# Designing a minibinder for ribosomal protein bS18-alanine N-acetyltransferase

The target was a bacterial [ribosomal protein bS18]-alanine N-acetyltransferase.

Target sequence: MDFYIKNVSKNDLAEILEIEKVCHARPWDEKAFNVEISKFFSALSFFFAARDKASDRLLGYIIADKIADYAHISNVAVAPEFRKNGIATGLLKQVERQVFAAGLSSLTLEVRENNEAALEMYKKFGYEIKGRRPKFYEDKYDGLIMWKRL

Starting minibinder: MKFTEKEETYINLYLNGYRSSGGKKVGFEKSISFDFSPKVLKELKKLSKEEKEELVKKAEKVLNQ

The two are predicted to dock like this:
Amino acid sequence: MDFYIKNVSKNDLAEILEIEKVCHARPWDEKAFNVEISKFFSALSFFFAARDKASDRLLGYIIADKIADYAHISNVAVAPEFRKNGIATGLLKQVERQVFAAGLSSLTLEVRENNEAALEMYKKFGYEIKGRRPKFYEDKYDGLIMWKRL
Amino acid sequence: MKFTEKEETYINLYLNGYRSSGGKKVGFEKSISFDFSPKVLKELKKLSKEEKEELVKKAEKVLNQ
């Protein structure tokens, strides 16, 4: 599958919201995405989408936010029908490159303890488990806190 | 609108708490529970009650813009 990565703009929002609803048990609302897109936070936010080169369909997106001297990946989503095509990998590489270019030296995230595919992907990228948040997801699953030094 | 580094840091922590709570209002203590750095956490915890309330108001204003 041939895709390209772009900075998210307001024109991507409707497609992002459709994917968000099917990818997350607790989907973000439009307000949350509008703040991430807002120019107010453009220097403090890393927000990229992947689009299919042939159809220009939105395939997935990633969001990271600057927190002092590190970045926190707050959302990663790939439309279910396009998974296992390297899209999440491509999005993660783009965020890591841009976070490093911005002068930040590390990334952190939470991943659901039972999300084996995401855990395997982050470990392959060099992320390490450094902690956990009890019942972080749906008051039921722990969130594993992972860190990577860039 | 222009914010200090401390204000920008807190606003991003607040937004993470808002998103993680399913789109519900979060207070100062819940917001900073998402911090992954002991240094940032220490700085935010030193703030007065009035300073904490002001940061929450600024973050809410950003969310509702």

Every structure and outcome described here was predicted by computer, not measured.

## The first helix and the central loop

We began with T9W and R19W, and the variant ranked far worse than the start. Both sat in the binder's first helix, where T9 had grazed target I67 and A68. Binder R19 had packed against target W28 and A32 and formed salt bridges with E36 and D65. With the tryptophans, no reliable pose emerged. Their bulk may have been hard to accommodate, but we could not blame either alone.

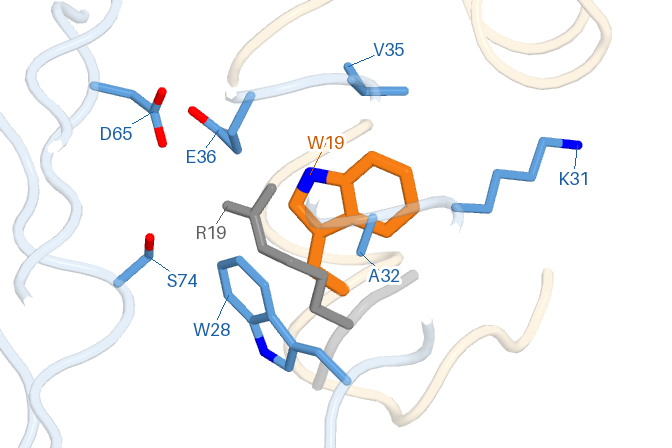
R19W beside target W28, A32, E36 and D65, with the old side chain gray, the new one orange and target residues blue. These views use one predicted model apiece and draw its polar contacts as dashes; only those that persist from model to model count as bonds in the text.

In round two, T9S, S20H and F36S came out ahead in the prediction and gave us a new working design. Binder S9 hydrogen-bonded to the backbone of target A68. Binder H20 kept the packing on target F136 and added hydrogen bonds to its backbone and to R26.

In the binder's central loop, F36 had lain against target R133, I145 and W147. Serine retained the W147 contact, hydrogen-bonded to R133 and reached Y70 through a backbone hydrogen bond. Binder N12 and N16 also gained contacts, with target D65 and H72 respectively. The added polar pairings plausibly helped, though the credit belonged to the set.

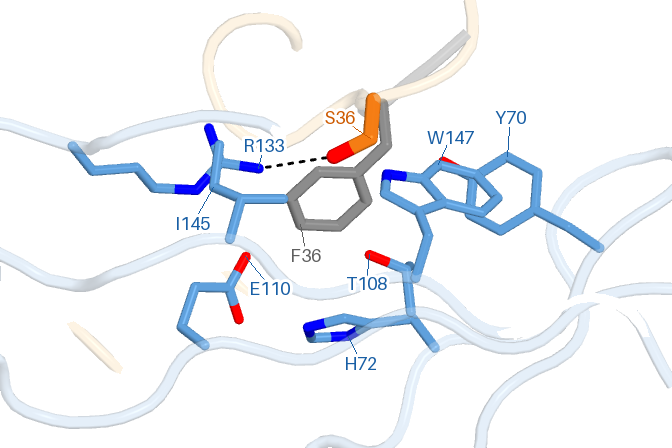
F36S among target Y70, R133, I145 and W147.

Next came L13A with R19K, a pair predicted to be strongly deleterious. No convincing pose remained, and we left both behind. Alanine removed most of the binder side chain that had packed on target I67. Lysine preserved the charge of binder R19, but with less reach and a different hydrogen-bonding geometry. Either change could have mattered.

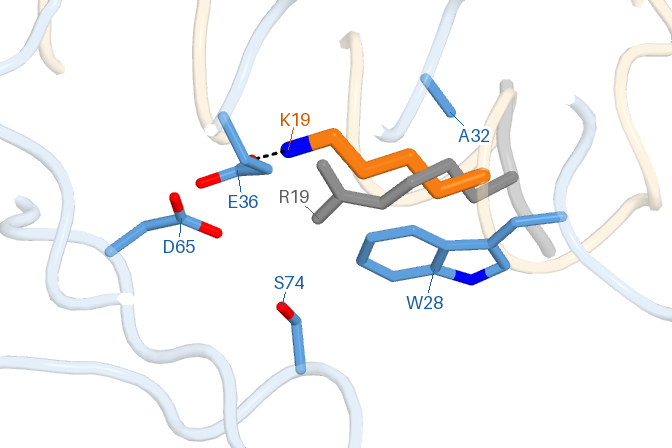
R19K near target W28, A32, E36 and D65.

Round four combined E8K, R19T and S37N, and ranked far below the working design. Binder positions 8 and 37 still packed on target L44 and Y70, but K8 lay close to the like-charged target K66. Binder T19 kept only the W28 contact, giving up the salt bridges. The whole pose shifted, separating binder N16 from target H72 and binder Y18 from target D29. That wider rearrangement may have been the real cost.

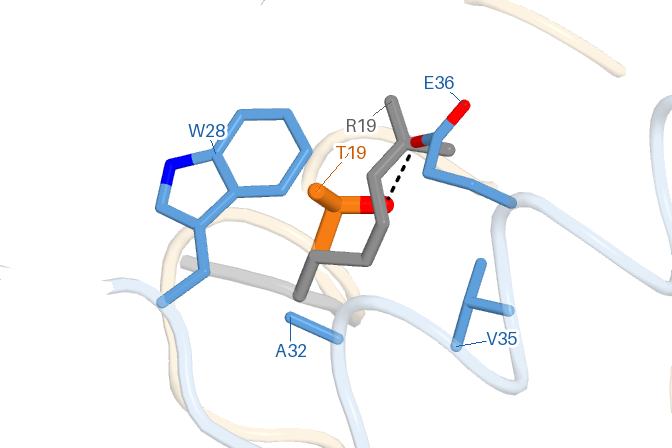
R19T near target W28, A32 and E36, with the old binder overlaid on the new pose.

## The helix-to-helix contact

L15D and Y18K, in round five, were expected to reduce affinity sharply, and yielded no dependable pose. Binder L15 had rested against V35 and K39 on a target helix, while binder Y18 had both packed on and hydrogen-bonded to target D29. Aspartate put a charge where a nonpolar side chain had fitted, near the acidic target E36. Lysine might have paired with D29, but lacked tyrosine's broad ring.

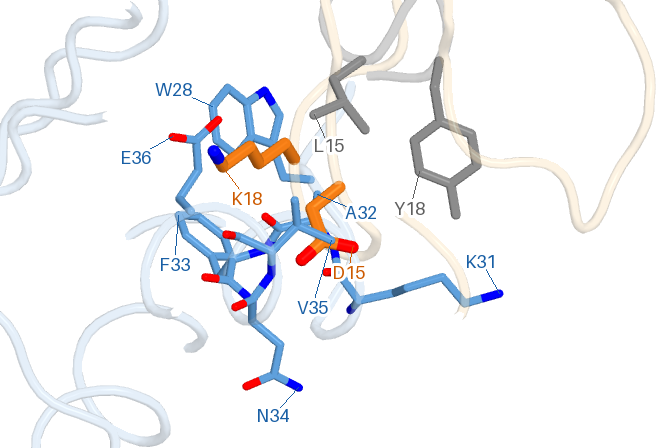
Y18K and L15D near target W28, A32, V35 and E36, with the variant overlaid on the earlier pose.

We then tried L15Q with H20E, which came out far behind in the prediction, again without a trustworthy pose. Glutamine was uncharged, yet still brought a polar group to the leucine's contact with target V35. Glutamate replaced the binder ring that had packed on target F136. This round alone could not separate their effects.

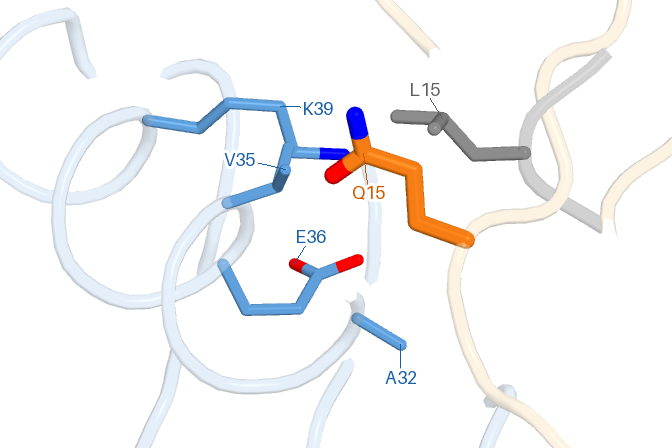
L15Q near target A32, V35, E36 and K39, with the variant overlaid on the earlier pose.

## The contacts around target L44, Y70 and F136

Round seven brought E8K, V26P and D35A, which ranked better and were all carried forward. Binder K8 packed on target L44, as glutamate had. Binder position 26, in a loop, made no lasting target contact before or after. D35A gave up a hydrogen bond to target Y70, but the neighboring binder S36 gained packing on Y70 and T108. Perhaps proline stiffened one loop, or alanine let the other settle closer, but neither edit was tested alone.

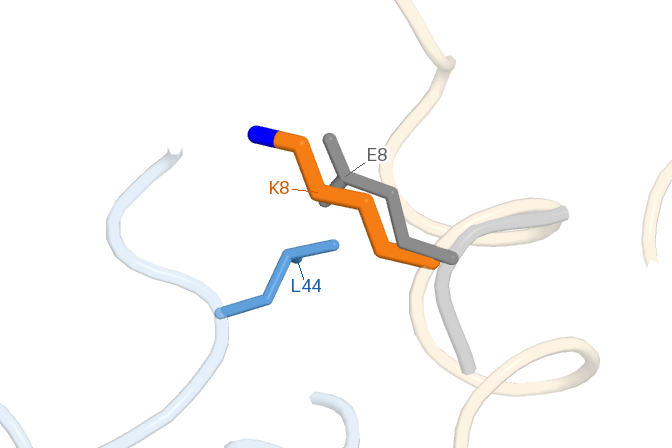
E8K beside target L44.

K8R, S21R and S36G followed, and were predicted to be deleterious. Binder R8 still met target L44, while R21 lost the serine's faint contact with target R26. The clearest change was at binder position 36. Glycine kept the backbone hydrogen bond to target Y70, but lost the bond to R133 and the packing on Y70, T108 and W147. Binder S37 also came away from Y70. Serine, small as it was, appeared to be doing useful work.

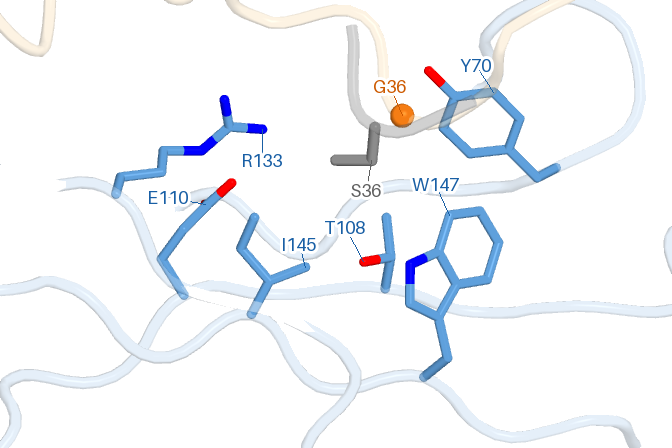
S36G among target Y70, T108, R133 and W147.

In round nine, K8L, N16I and H20E were predicted to be neutral, so the working design stayed as it was. Binder L8 kept the contact with target L44, and I16 packed on target H72, which asparagine had only brushed. Binder E20 still lay against target F136, losing the hydrogen bond to its backbone while making a backbone hydrogen bond to R26. Glutamate could therefore be accommodated here, which pointed toward L15Q as the likelier problem in round six.

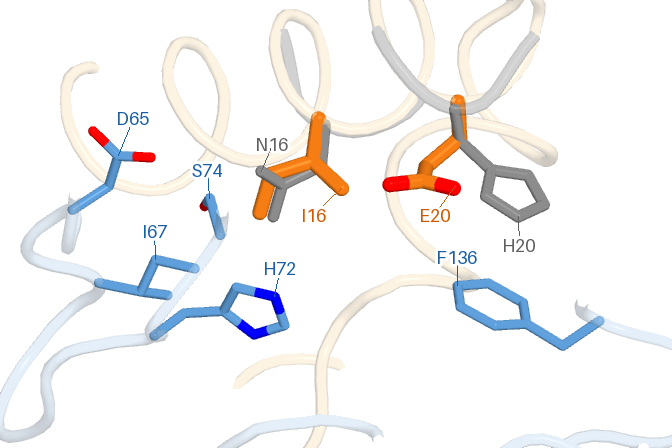
H20E and N16I near target D65, I67, H72 and F136.

Round ten returned to R19T and S37N, and the pair was expected to enhance affinity. Both entered the working design. Binder N37 packed on target Y70, as serine had. Binder T19 touched target W28, giving up the A32 contact and the salt bridges to E36 and D65, but also ending the arginine's close approach to the positive target K39. Relief of that repulsion may have helped, although it had not been enough in round four.

That comparison was instructive. This sequence differed from the round-four variant only by V26P and D35A, so those loop edits together changed how the same substitutions fared. It also showed that the salt bridges were dispensable in a suitable background.

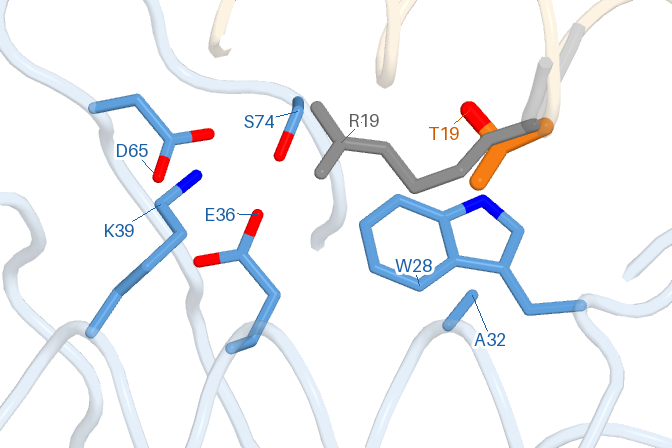
R19T near target W28, E36, K39 and D65.

## The margins of the interface

With E7D and K46A, the design ranked much worse, and no reliable pose was found. Neither binder E7, in the first helix, nor K46, in the third, had held a steady contact with the target. The contacts did not explain this result.

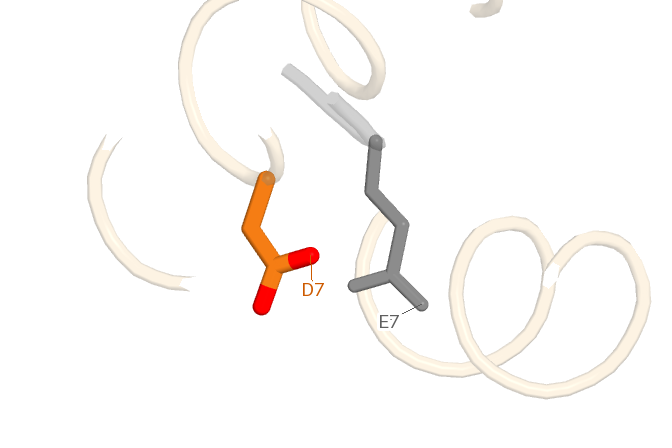
E7D, with no target residue close enough to be drawn.

Pairing E7D with K42E was also predicted to be highly deleterious, leaving the pose unresolved. Binder K42, in the third helix, likewise had no persistent target partner. The shared edit drew suspicion, since aspartate favors helices less than glutamate does and might have unsettled the first helix. That remained an inference, because E7D was never tried alone.

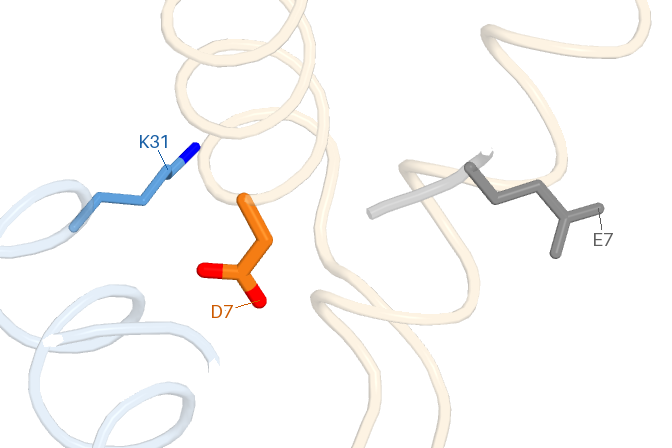
E7D and target K31, with the variant overlaid on the earlier pose.

## The middle of the first helix

Round thirteen introduced M1V, N12L and L15M, and fell far behind in the prediction. Binder position 1 stayed clear of the target. Binder N12 had hydrogen-bonded to target K39 and the backbone of K66, while packing on D65 and I67. Leucine packed on L44, K66 and I67, but its side chain could supply no hydrogen bonds.

Binder M15 kept target V35, exchanging A32 and E36 for K39. Farther away, binder H20 lost its bond to target R26, and binder S36 lost its hold on target Y70. The local changes seemed to have disturbed the fit across the interface.

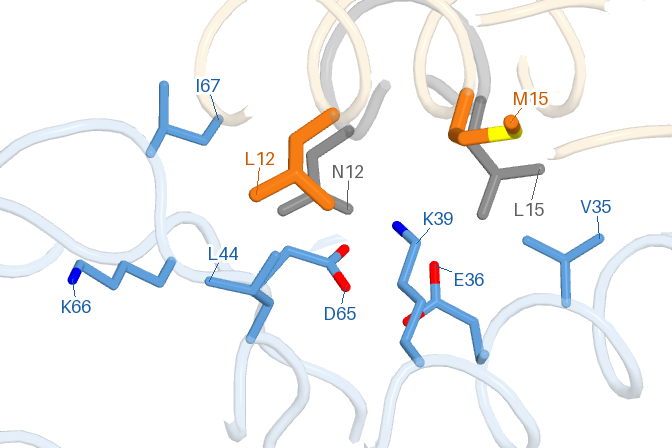
N12L and L15M among target V35, K39, L44, K66 and I67.

K8I, S9A and L15E were expected to reduce affinity greatly, and the binder could not be placed with confidence. Binder position 8 had already accepted several side chains against target L44. Alanine, however, removed the hydroxyl from binder S9, which had bonded to the backbone of target A68. Glutamate put a negative charge where binder L15 had packed on target A32, V35 and the acidic E36. Every variant replacing that leucine had ranked far worse, though always with other edits present.

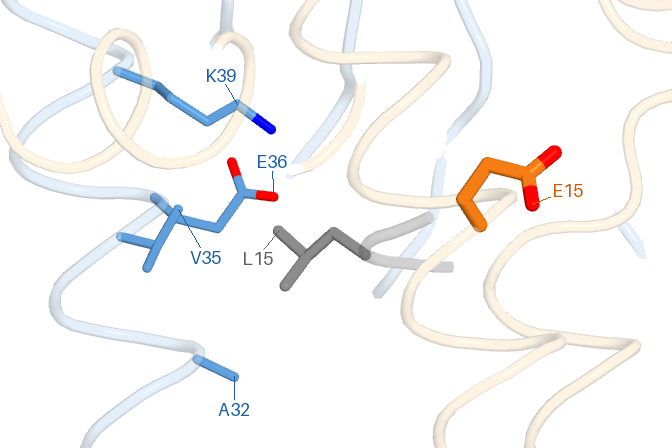
L15E near target A32, V35, E36 and K39, with the variant overlaid on the earlier pose.

## The second helix and beyond

For M1Y, S33Y and F34L, the ranking was far worse, with no credible pose. Binder M1 had made no stable contact, but S33 and F34, in the second helix, both had backbone hydrogen bonds to target R133, and F34 packed on target F136. A bulky tyrosine might have displaced that backbone, while leucine gave up an aromatic pairing.

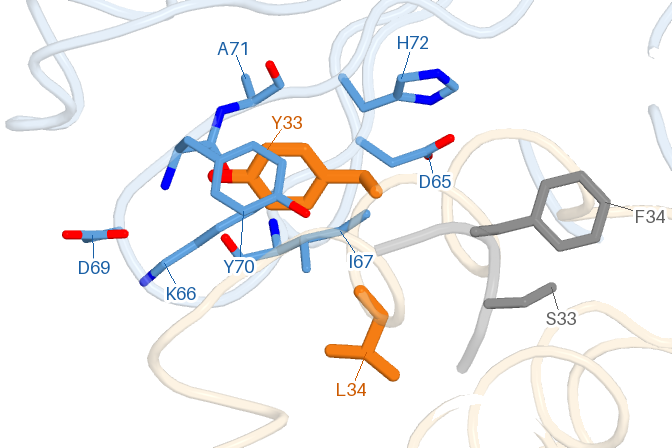
F34L and S33Y with target I67, D69, Y70 and H72, the variant overlaid on the earlier pose.

S33D, V40L and L63Q came out well behind in the prediction, by a large margin and without a dependable pose. Aspartate at binder position 33 might have suited target R133 by charge, but the existing bond had run through the backbone. Binder V40, in the third helix, had only skimmed target I67, A68 and Y70, and leucine may have crowded them. Glutamine made binder L63, which had packed on target K31, polar. The individual effects could not be untangled.

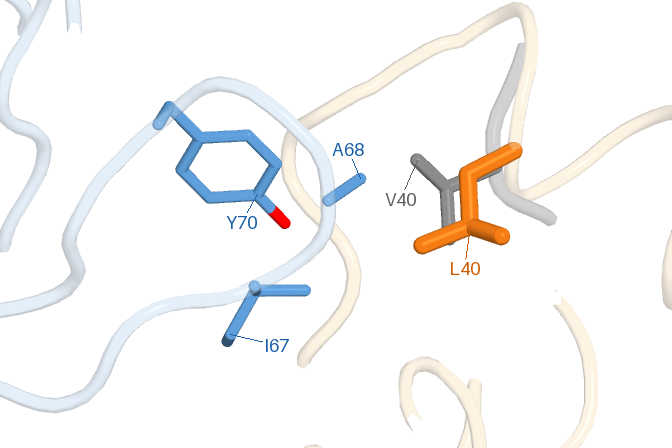
V40L beside target I67, A68 and Y70.

## What the target favors

The best design was the one from round ten, which ranked far better than the start and had a confidently predicted interface. It carried E8K, T9S, R19T, S20H, V26P, D35A, F36S and S37N.

Final sequence: MKFTEKEKSYINLYLNGYTHSGGKKPGFEKSISFASNPKVLKELKKLSKEEKEELVKKAEKVLNQ

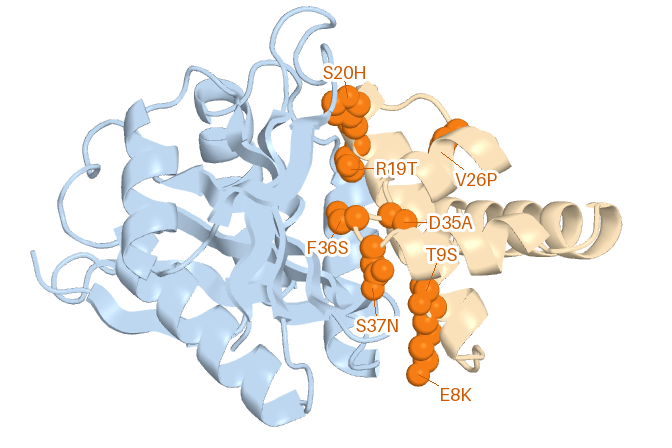
The whole final complex, with the target pale blue, the binder pale orange and side chains changed from the start as orange spheres.

Along the binder's first helix, the predictions favored leucine at 15 against target V35 and at 13 against I67. They favored small hydrogen-bonding side chains at binder positions 9 and 12, facing the target backbone at A68 and K66, and retained binder Y18 against target D29. Binder position 19 could be a compact threonine on target W28, given suitable loops. Positions 8 and 20, against target L44 and F136, were more accommodating.

Farther along the binder, the preferred design kept S33 and F34 beside target R133 and F136. A small polar serine at binder position 36 met target Y70, T108, R133 and W147, and binder L63 and N64 held target K31.

The predictions argued against polar or charged residues at binder position 15, leucine at 12, glycine at 36, replacing S33, and aspartate at 7 despite its lack of contacts. Since the edits came in groups, these preferences were strongest as guidance about combinations.